A minibinder for ribosomal protein uL24 of Coxiella burnetii

The target, large ribosomal subunit protein uL24: MAIKKIKKDDTVIVITGRDKGRQGKVLKVLPNSRLLVEGINLVKKHVKPNPNKNEQGGILERELSIHVSNVAIYNPAAKKADRVGIKTLEDGSKVRIFKSNGEVIDV

The starting binder, 68 residues long: GLSRAERERLQRKFDETQRRVEELYEARPESAAAKRELEEANAENDYYLAALEGFPEYYAGPRDFIYQ

Co-folded model of the target and the binder:
């Protein structure tokens, strides 16, 4: 069972690429296994002032999406990248757990 | 901005590298060489995404998206 159950508001850590080692909160889960993660894959461009559109200009900066293969769920108790597991509770409902220590992710 | 032809070319490259990333990811690479291949494919894909979103001057090419 592979880690592919990352949801909005999870904290993830980047495990490869230019942002390796950085953590961020998942802002949005996108199609094609991509994520928008706060503070990750930031890109910048200079925008010229445009008085006709009441634009003052400057540097536009924002997150672009990244593929899920670049991240792992972050386990704060273990302070490391971890995997998502599924645990079925006694009432039949399912919760996500950190595989390394069995603790529930969804609190 | 981008001409229609340039946007279409970049879109094809983004789609192509996205499929490459998905193929490499689903193969569950174990070797260092296979993992580097996935990382490089992600870097190309990210470059084309940045270009399509209007950020081409920020990056000289896909290598800016590989961990340094």
């Amino acid at each position: 069972m592979a880690i592919k159950k990352i949801k909005k508001d999870d904290t993830v850590i980047v495990i490869t690429g230019r942002d390796k080692g950085r953590q961020g909160k998942v802002l949005k889960v996108l199609p094609n296994s991509r994520l928008l993660v706060e503070g990750i894959n930031l890109v910048k461009k200079h925008v010229k002032p445009n008085p006709n559109k009441n634009e003052q200009g400057g540097i536009l900066e924002r997150e672009l999406s990244i593929h899920v293969s670049n991240v792992a769920i972050y386990n704060p108790a273990a302070k490391k990248a971890d995997r998502v597991g599924i645990k079925t509770l006694e009432d039949g409902s399912k919760v996500r757990i950190f595989k390394s220590n069995g603790e529930v992710i969804d609190v | 901005g981008l001409s229609r032809a340039e946007r279409e070319r970049l879109q094809r490259k983004f789609d192509e590298t996205q499929r490459r990333v998905e193929e490499l990811y689903e193969a569950r690479p174990e070797s260092a060489a296979a993992k580097r291949e996935l990382e490089e494919a992600n870097a190309e894909n990210d470059y084309y995404l940045a270009a399509l979103e209007g950020f081409p001057e920020y990056y000289a090419g896909p290598r800016d998206f590989i961990y340094q």

The site combined basic side chains with small nonpolar patches. The binder's first helix lay against target N32, R34 and H67 to S69, and its second reached target G17, R34, R62, L64 and S69. Aromatic residues in its C-terminal loop covered target R18, K20 and L42 to K45.

Nothing here was measured; all structures and outcomes are computed predictions. Each variant was made from, and compared with, the best design so far, called the baseline. Residues belong to the binder unless marked as the target's.

1. According to the model, D46N + A50I strengthened the interface. In the second helix, D46 had formed a salt bridge with target R34, whereas N46 hydrogen-bonded to target N41. A50 had only grazed target V43 and L64, while the larger I50 packed against target V43, which F55 and Y59 ceased to cover. Neither mutation could be credited alone, and both entered the baseline.

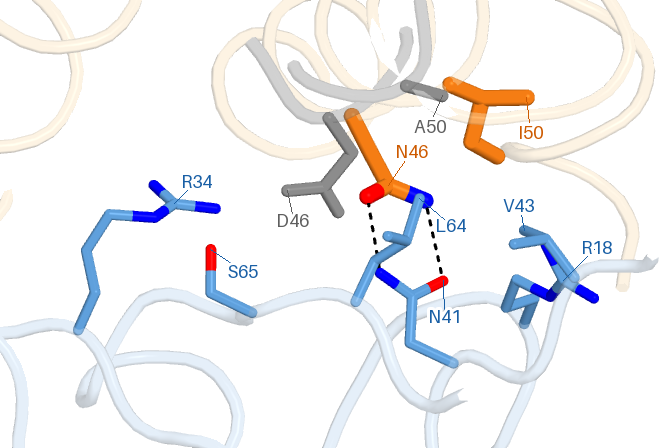
D46N + A50I near target R34, N41, V43 and L64, with old side chains gray, new ones orange and target residues blue. Here and below, any dashes link polar atoms that lie close in one sampled model; some don't hold up in repeat predictions, and the text doesn't count them.

2. When it came to R28G + I50A, predicted binding got worse. R28, in the loop between the helices, gave up a marginal contact with target M1, and position 50 no longer rested on target V43. The binder shifted, losing hydrogen bonds from Q18 to the backbone of target N32 and from N46 to target N41. The cost may have come from that shift more than from either side chain.

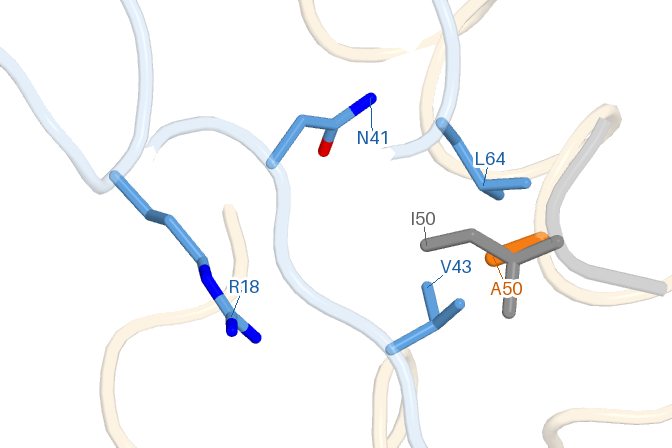
I50A beside target R18, N41, V43 and L64.

3. Carrying N45L + F55A, the binder was predicted to attach far less firmly. N45 in the second helix had hydrogen-bonded to target R34, and F55 in the loop had lain against target H46 and I59. The variant could not be placed reliably, so its contacts were unknown. Leucine's side chain cannot hydrogen-bond and alanine lacks the ring's surface, so either loss could have mattered.

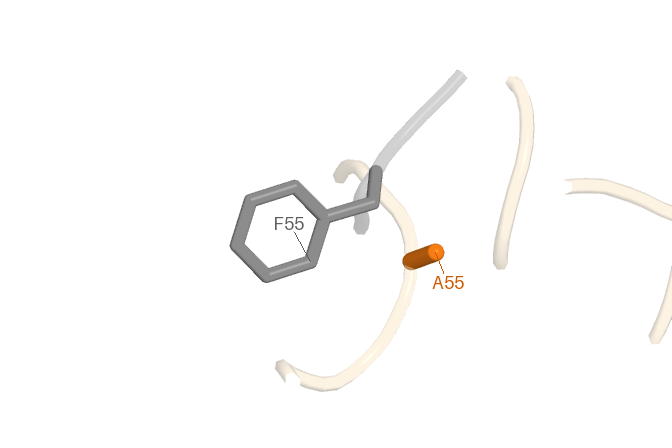
F55A, with the old binder laid onto the new pose.

4. With Y25V, the expected affinity decreased. The tyrosine in the first helix had spanned target H67, V68 and S69, but valine only brushed the first and last of these. New contacts elsewhere did not compensate, which suggested that this patch needed a side chain with reach and breadth.

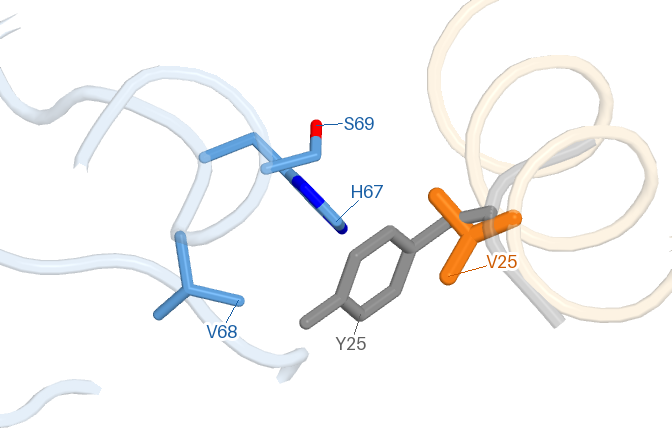
Y25V facing target H67, V68 and S69.

5. R28G + E37A + I50A + P56A appeared to have little effect on modelled binding. Positions 37, in the second helix, and 56, in the loop, made no lasting target contact before or after. The light touch of R28 on target M1 vanished, and as A50 withdrew from target V43, F55 settled against it. That replacement might explain why this set fared better than R28G + I50A alone. The baseline was kept.

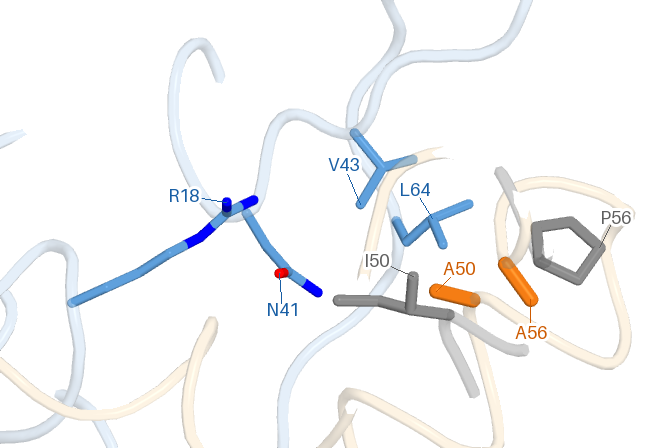
I50A + P56A, with target R18, N41, V43 and L64.

6. The model indicated that R28E + I50A + P56G + I66L strengthened the interface. E28 and G56 had no stable partner on the target, and loop residue L66 just reached target G17 and R18, which I66 had not. With alanine back at 50, F55 packed against target V43 and R62. E39 gained a hydrogen bond to the backbone of target G17, while N46 lost its bond to target N41. The benefit seemed indirect, perhaps from a resettled loop, and all four mutations were carried forward.

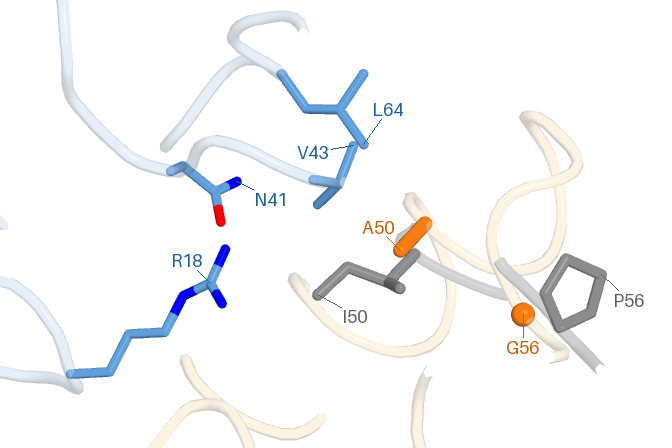
I50A + P56G, with target R18, N41, V43 and L64.

7. As for A60K, predicted binding got slightly better. Neither residue at this loop position engaged the target steadily, so the contacts did not explain the gain. K60 joined the baseline.

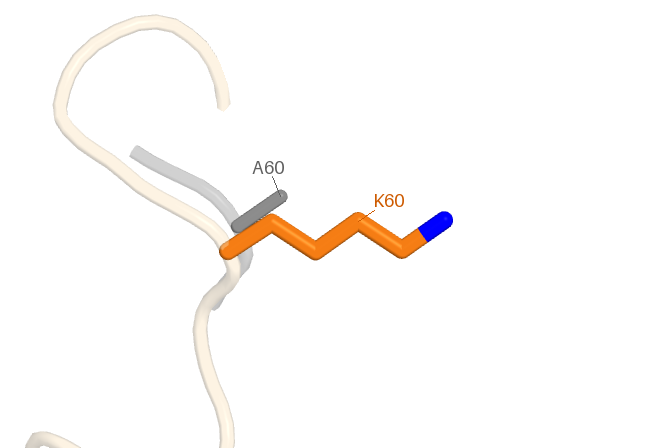
A60K in close-up.

8. Carrying N45L + E53P + G61D + L66I, the binder was expected to hold far less firmly. In the baseline, N45 had bonded to target R34, and E53 had paired with target R62 while leaning on target L64. Loop positions 61 and 66 had offered little or no contact. No dependable arrangement emerged for the variant. Proline may have distorted the second helix as well as removing a charge, and N45L was again a suspect, though not isolated.

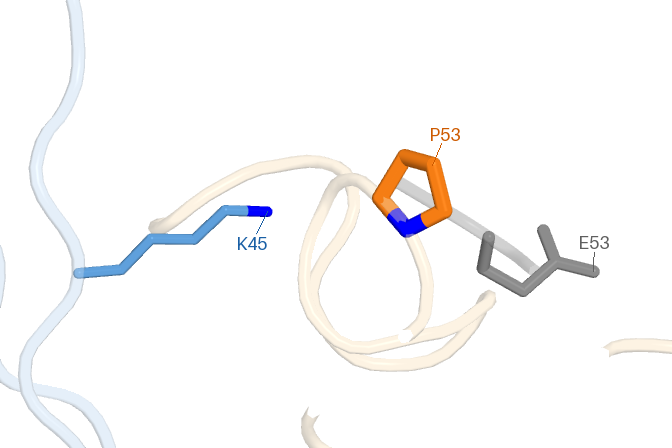
E53P and target K45, with the old binder laid onto the new pose.

9. With Q18K + E22F + F55H + F65W, the computed affinity fell sharply. In the first helix, K18 lost glutamine's hydrogen bonds to target R34 and the backbone of target N32, and F22 left target H67. In the loop, H55 stayed on target V43 to K45 and added a bond to the backbone there, but lost target R62. W65 kept the backbone bond to target R18 while trading target V43 for N41. A positive charge in place of an arginine's partner was one plausible cause among several.

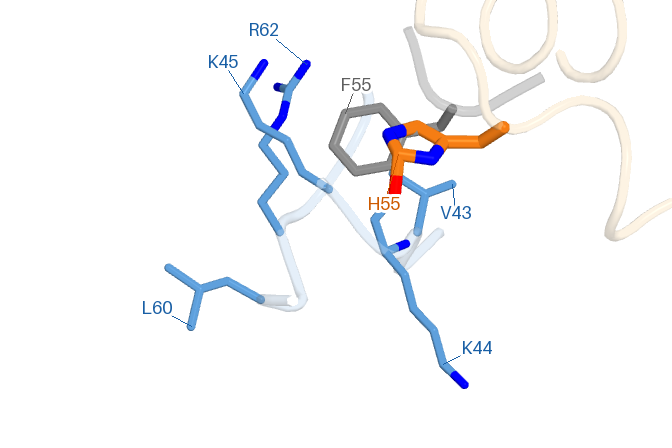
F55H among target V43, K44, K45 and R62.

10. N46E + F55L + Y59F + Y67F appeared to impair modelled binding severely. E46 turned glancing contacts into a salt bridge with target R34 and a hydrogen bond to target N41, and F67 stayed on target K20. However, L55 retained only target V43, where phenylalanine had also covered target K44, K45 and R62. F59, lacking the hydroxyl, lost the bond to the backbone of target K44 and moved to target R18. The loop's losses probably outweighed the new ion pair.

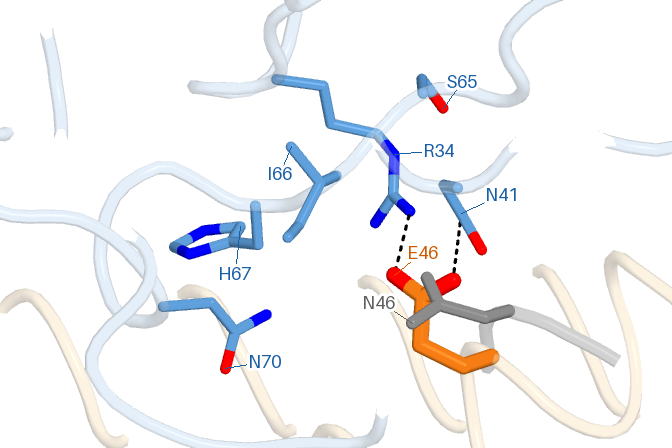
N46E near target R34, N41, I66 and N70.

11. In the model, E22D + L38Y + L49A + E53N weakened the interface. D22 hydrogen-bonded to target H67, and Y38, replacing a leucine that rested on target S69, added bonds to target S69 and N70. Farther along the second helix, A49 scarcely reached target L64, and N53 reduced the salt bridge with target R62 to a hydrogen bond. N42 also lost its bond to target S69. The added polar contacts apparently did not repay the lost packing and charge pairing.

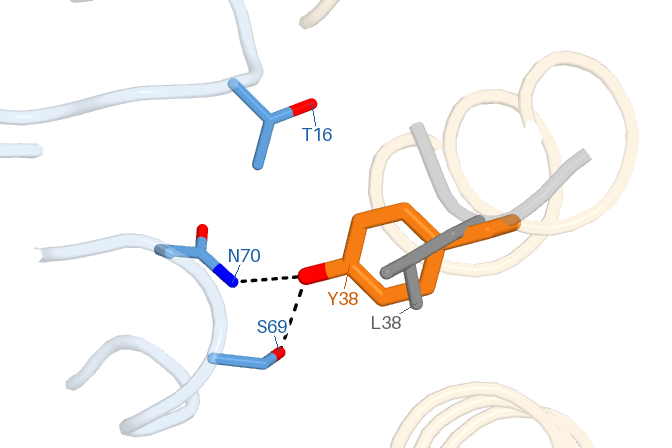
L38Y beside target T16, S69 and N70.

12. When it came to E37A + N46E, predicted binding stayed about where it was. Position 37 remained off the target, and E46, like N46, only skimmed target N41, I66 and N70, this time forming no salt bridge. This pointed to the loop mutations as the likelier trouble in variant 10. The baseline stood.

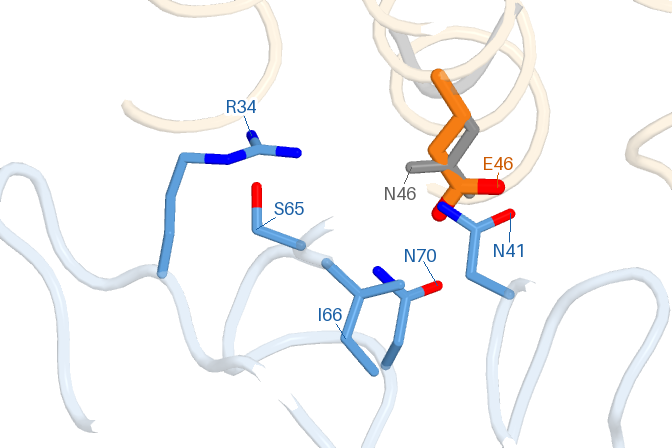
N46E with target R34, N41, S65, I66 and N70.

13. Carrying E53N + F55L + Y59F + Y67F, the binder was predicted to attach much less firmly. N53 offered target R62 only a neutral partner, L55 again held only target V43, and F59 lost the bond to the backbone of target K44. F67 remained on target K20, but the unmutated Y58 came away from target K44 to H46. The same loop trio had now accompanied two large losses, suggesting that its aromatic residues worked together along this target strand.

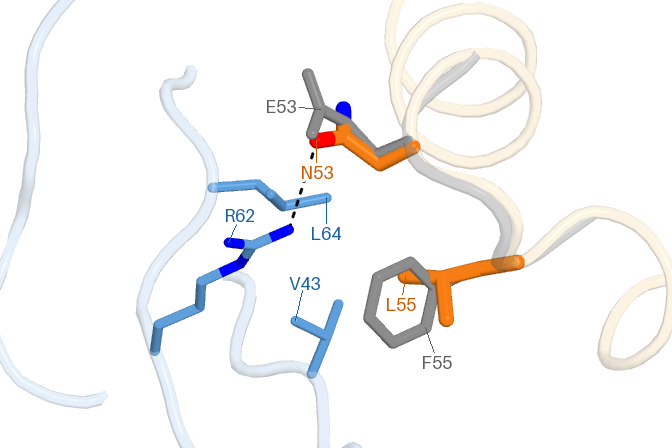
E53N + F55L near target V43, R62 and L64, with the old binder laid onto the new pose.

14. With V21L + N42T, the expected affinity increased. L21 in the first helix kept valine's contact with target H67, using a longer side chain. In the second helix, T42 gave up asparagine's bond to target S69 but kept the one to target N70. It also packed against target T16, as L38 now did. Threonine's hydroxyl and methyl plausibly suited this mixed surface, although either mutation could have supplied the gain. Both entered the baseline.

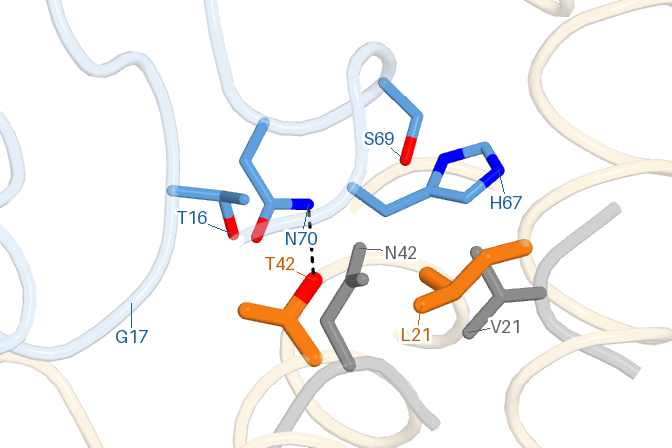
V21L + N42T facing target T16, H67, S69 and N70.

15. F55M appeared to have essentially no effect on computed binding. Methionine preserved the ring's contacts with target V43, K44, K45 and R62 and added target L64. Reach across this patch therefore seemed more important than aromaticity. The baseline retained F55.

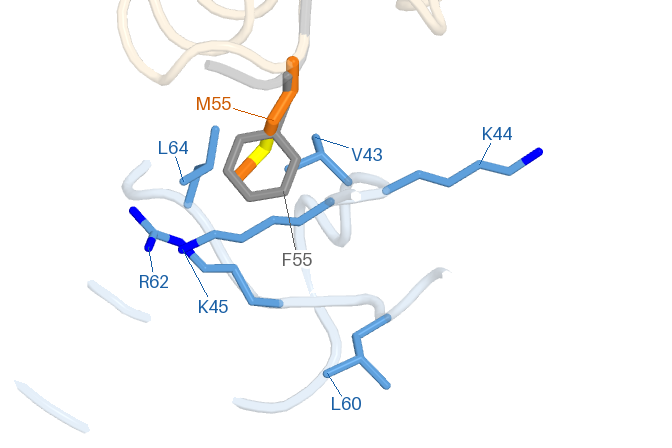
F55M among target V43, K44, K45, R62 and L64.

16. By the model's account, E22D + T42N left the interface about as strong. D22 kept the hydrogen bond to target H67 but not that to target S33. N42 regained its bond to target S69 as it and L38 left target T16. This hinted that L21 had mattered in variant 14, though E22D clouded the comparison. Neither mutation was adopted.

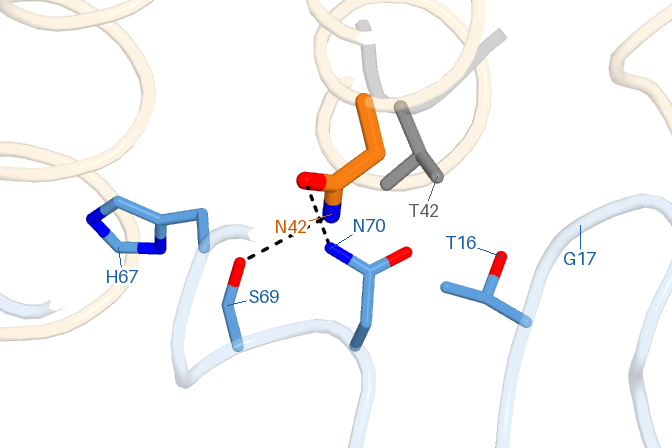
T42N beside target T16, S69 and N70.

The best design was variant 14, predicted to bind far better than the start, from which it differed by V21L + R28E + N42T + D46N + P56G + A60K + I66L.

Its sequence: GLSRAERERLQRKFDETQRRLEELYEAEPESAAAKRELEEATAENNYYLAALEGFGEYYKGPRDFLYQ

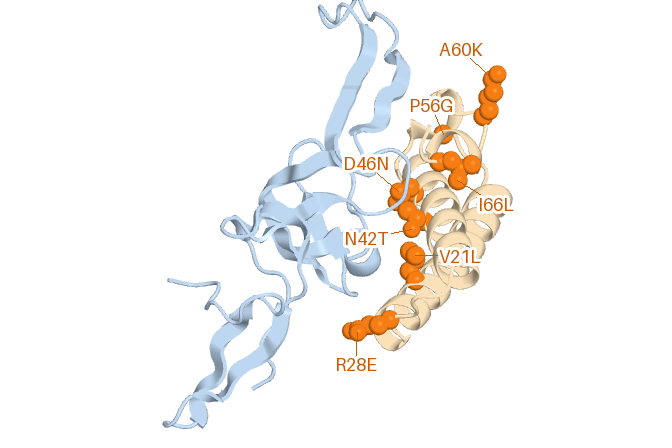
The whole final complex, with the target pale blue, the binder pale orange and side chains that differ from the start as orange spheres.

On the helices, the predictions favored leucine at 21 and a broad tyrosine at 25 over target H67 and its neighbors, with leucine at 49 against target L64. They favored polar partners alongside: Q18 and N45 for target R34, threonine or asparagine at 42 for target N70, and an acidic E53 for target R62. In the loop, they favored phenylalanine or methionine at 55 and tyrosines at 58 and 59 along target V43 to H46, with F65 and Y67 on target R18 and K20, whose long side chains offer surface for packing as well as charge.

The predictions disfavored shrinking Y25 to valine. They also disfavored combinations that shortened 49, put alanine, leucine or histidine at 55, or removed the amides at 18 and 45, the charge at 53 or the hydroxyl at 59, although none of these was tested alone. Extra hydrogen bonds or a new salt bridge elsewhere did not make up for such losses.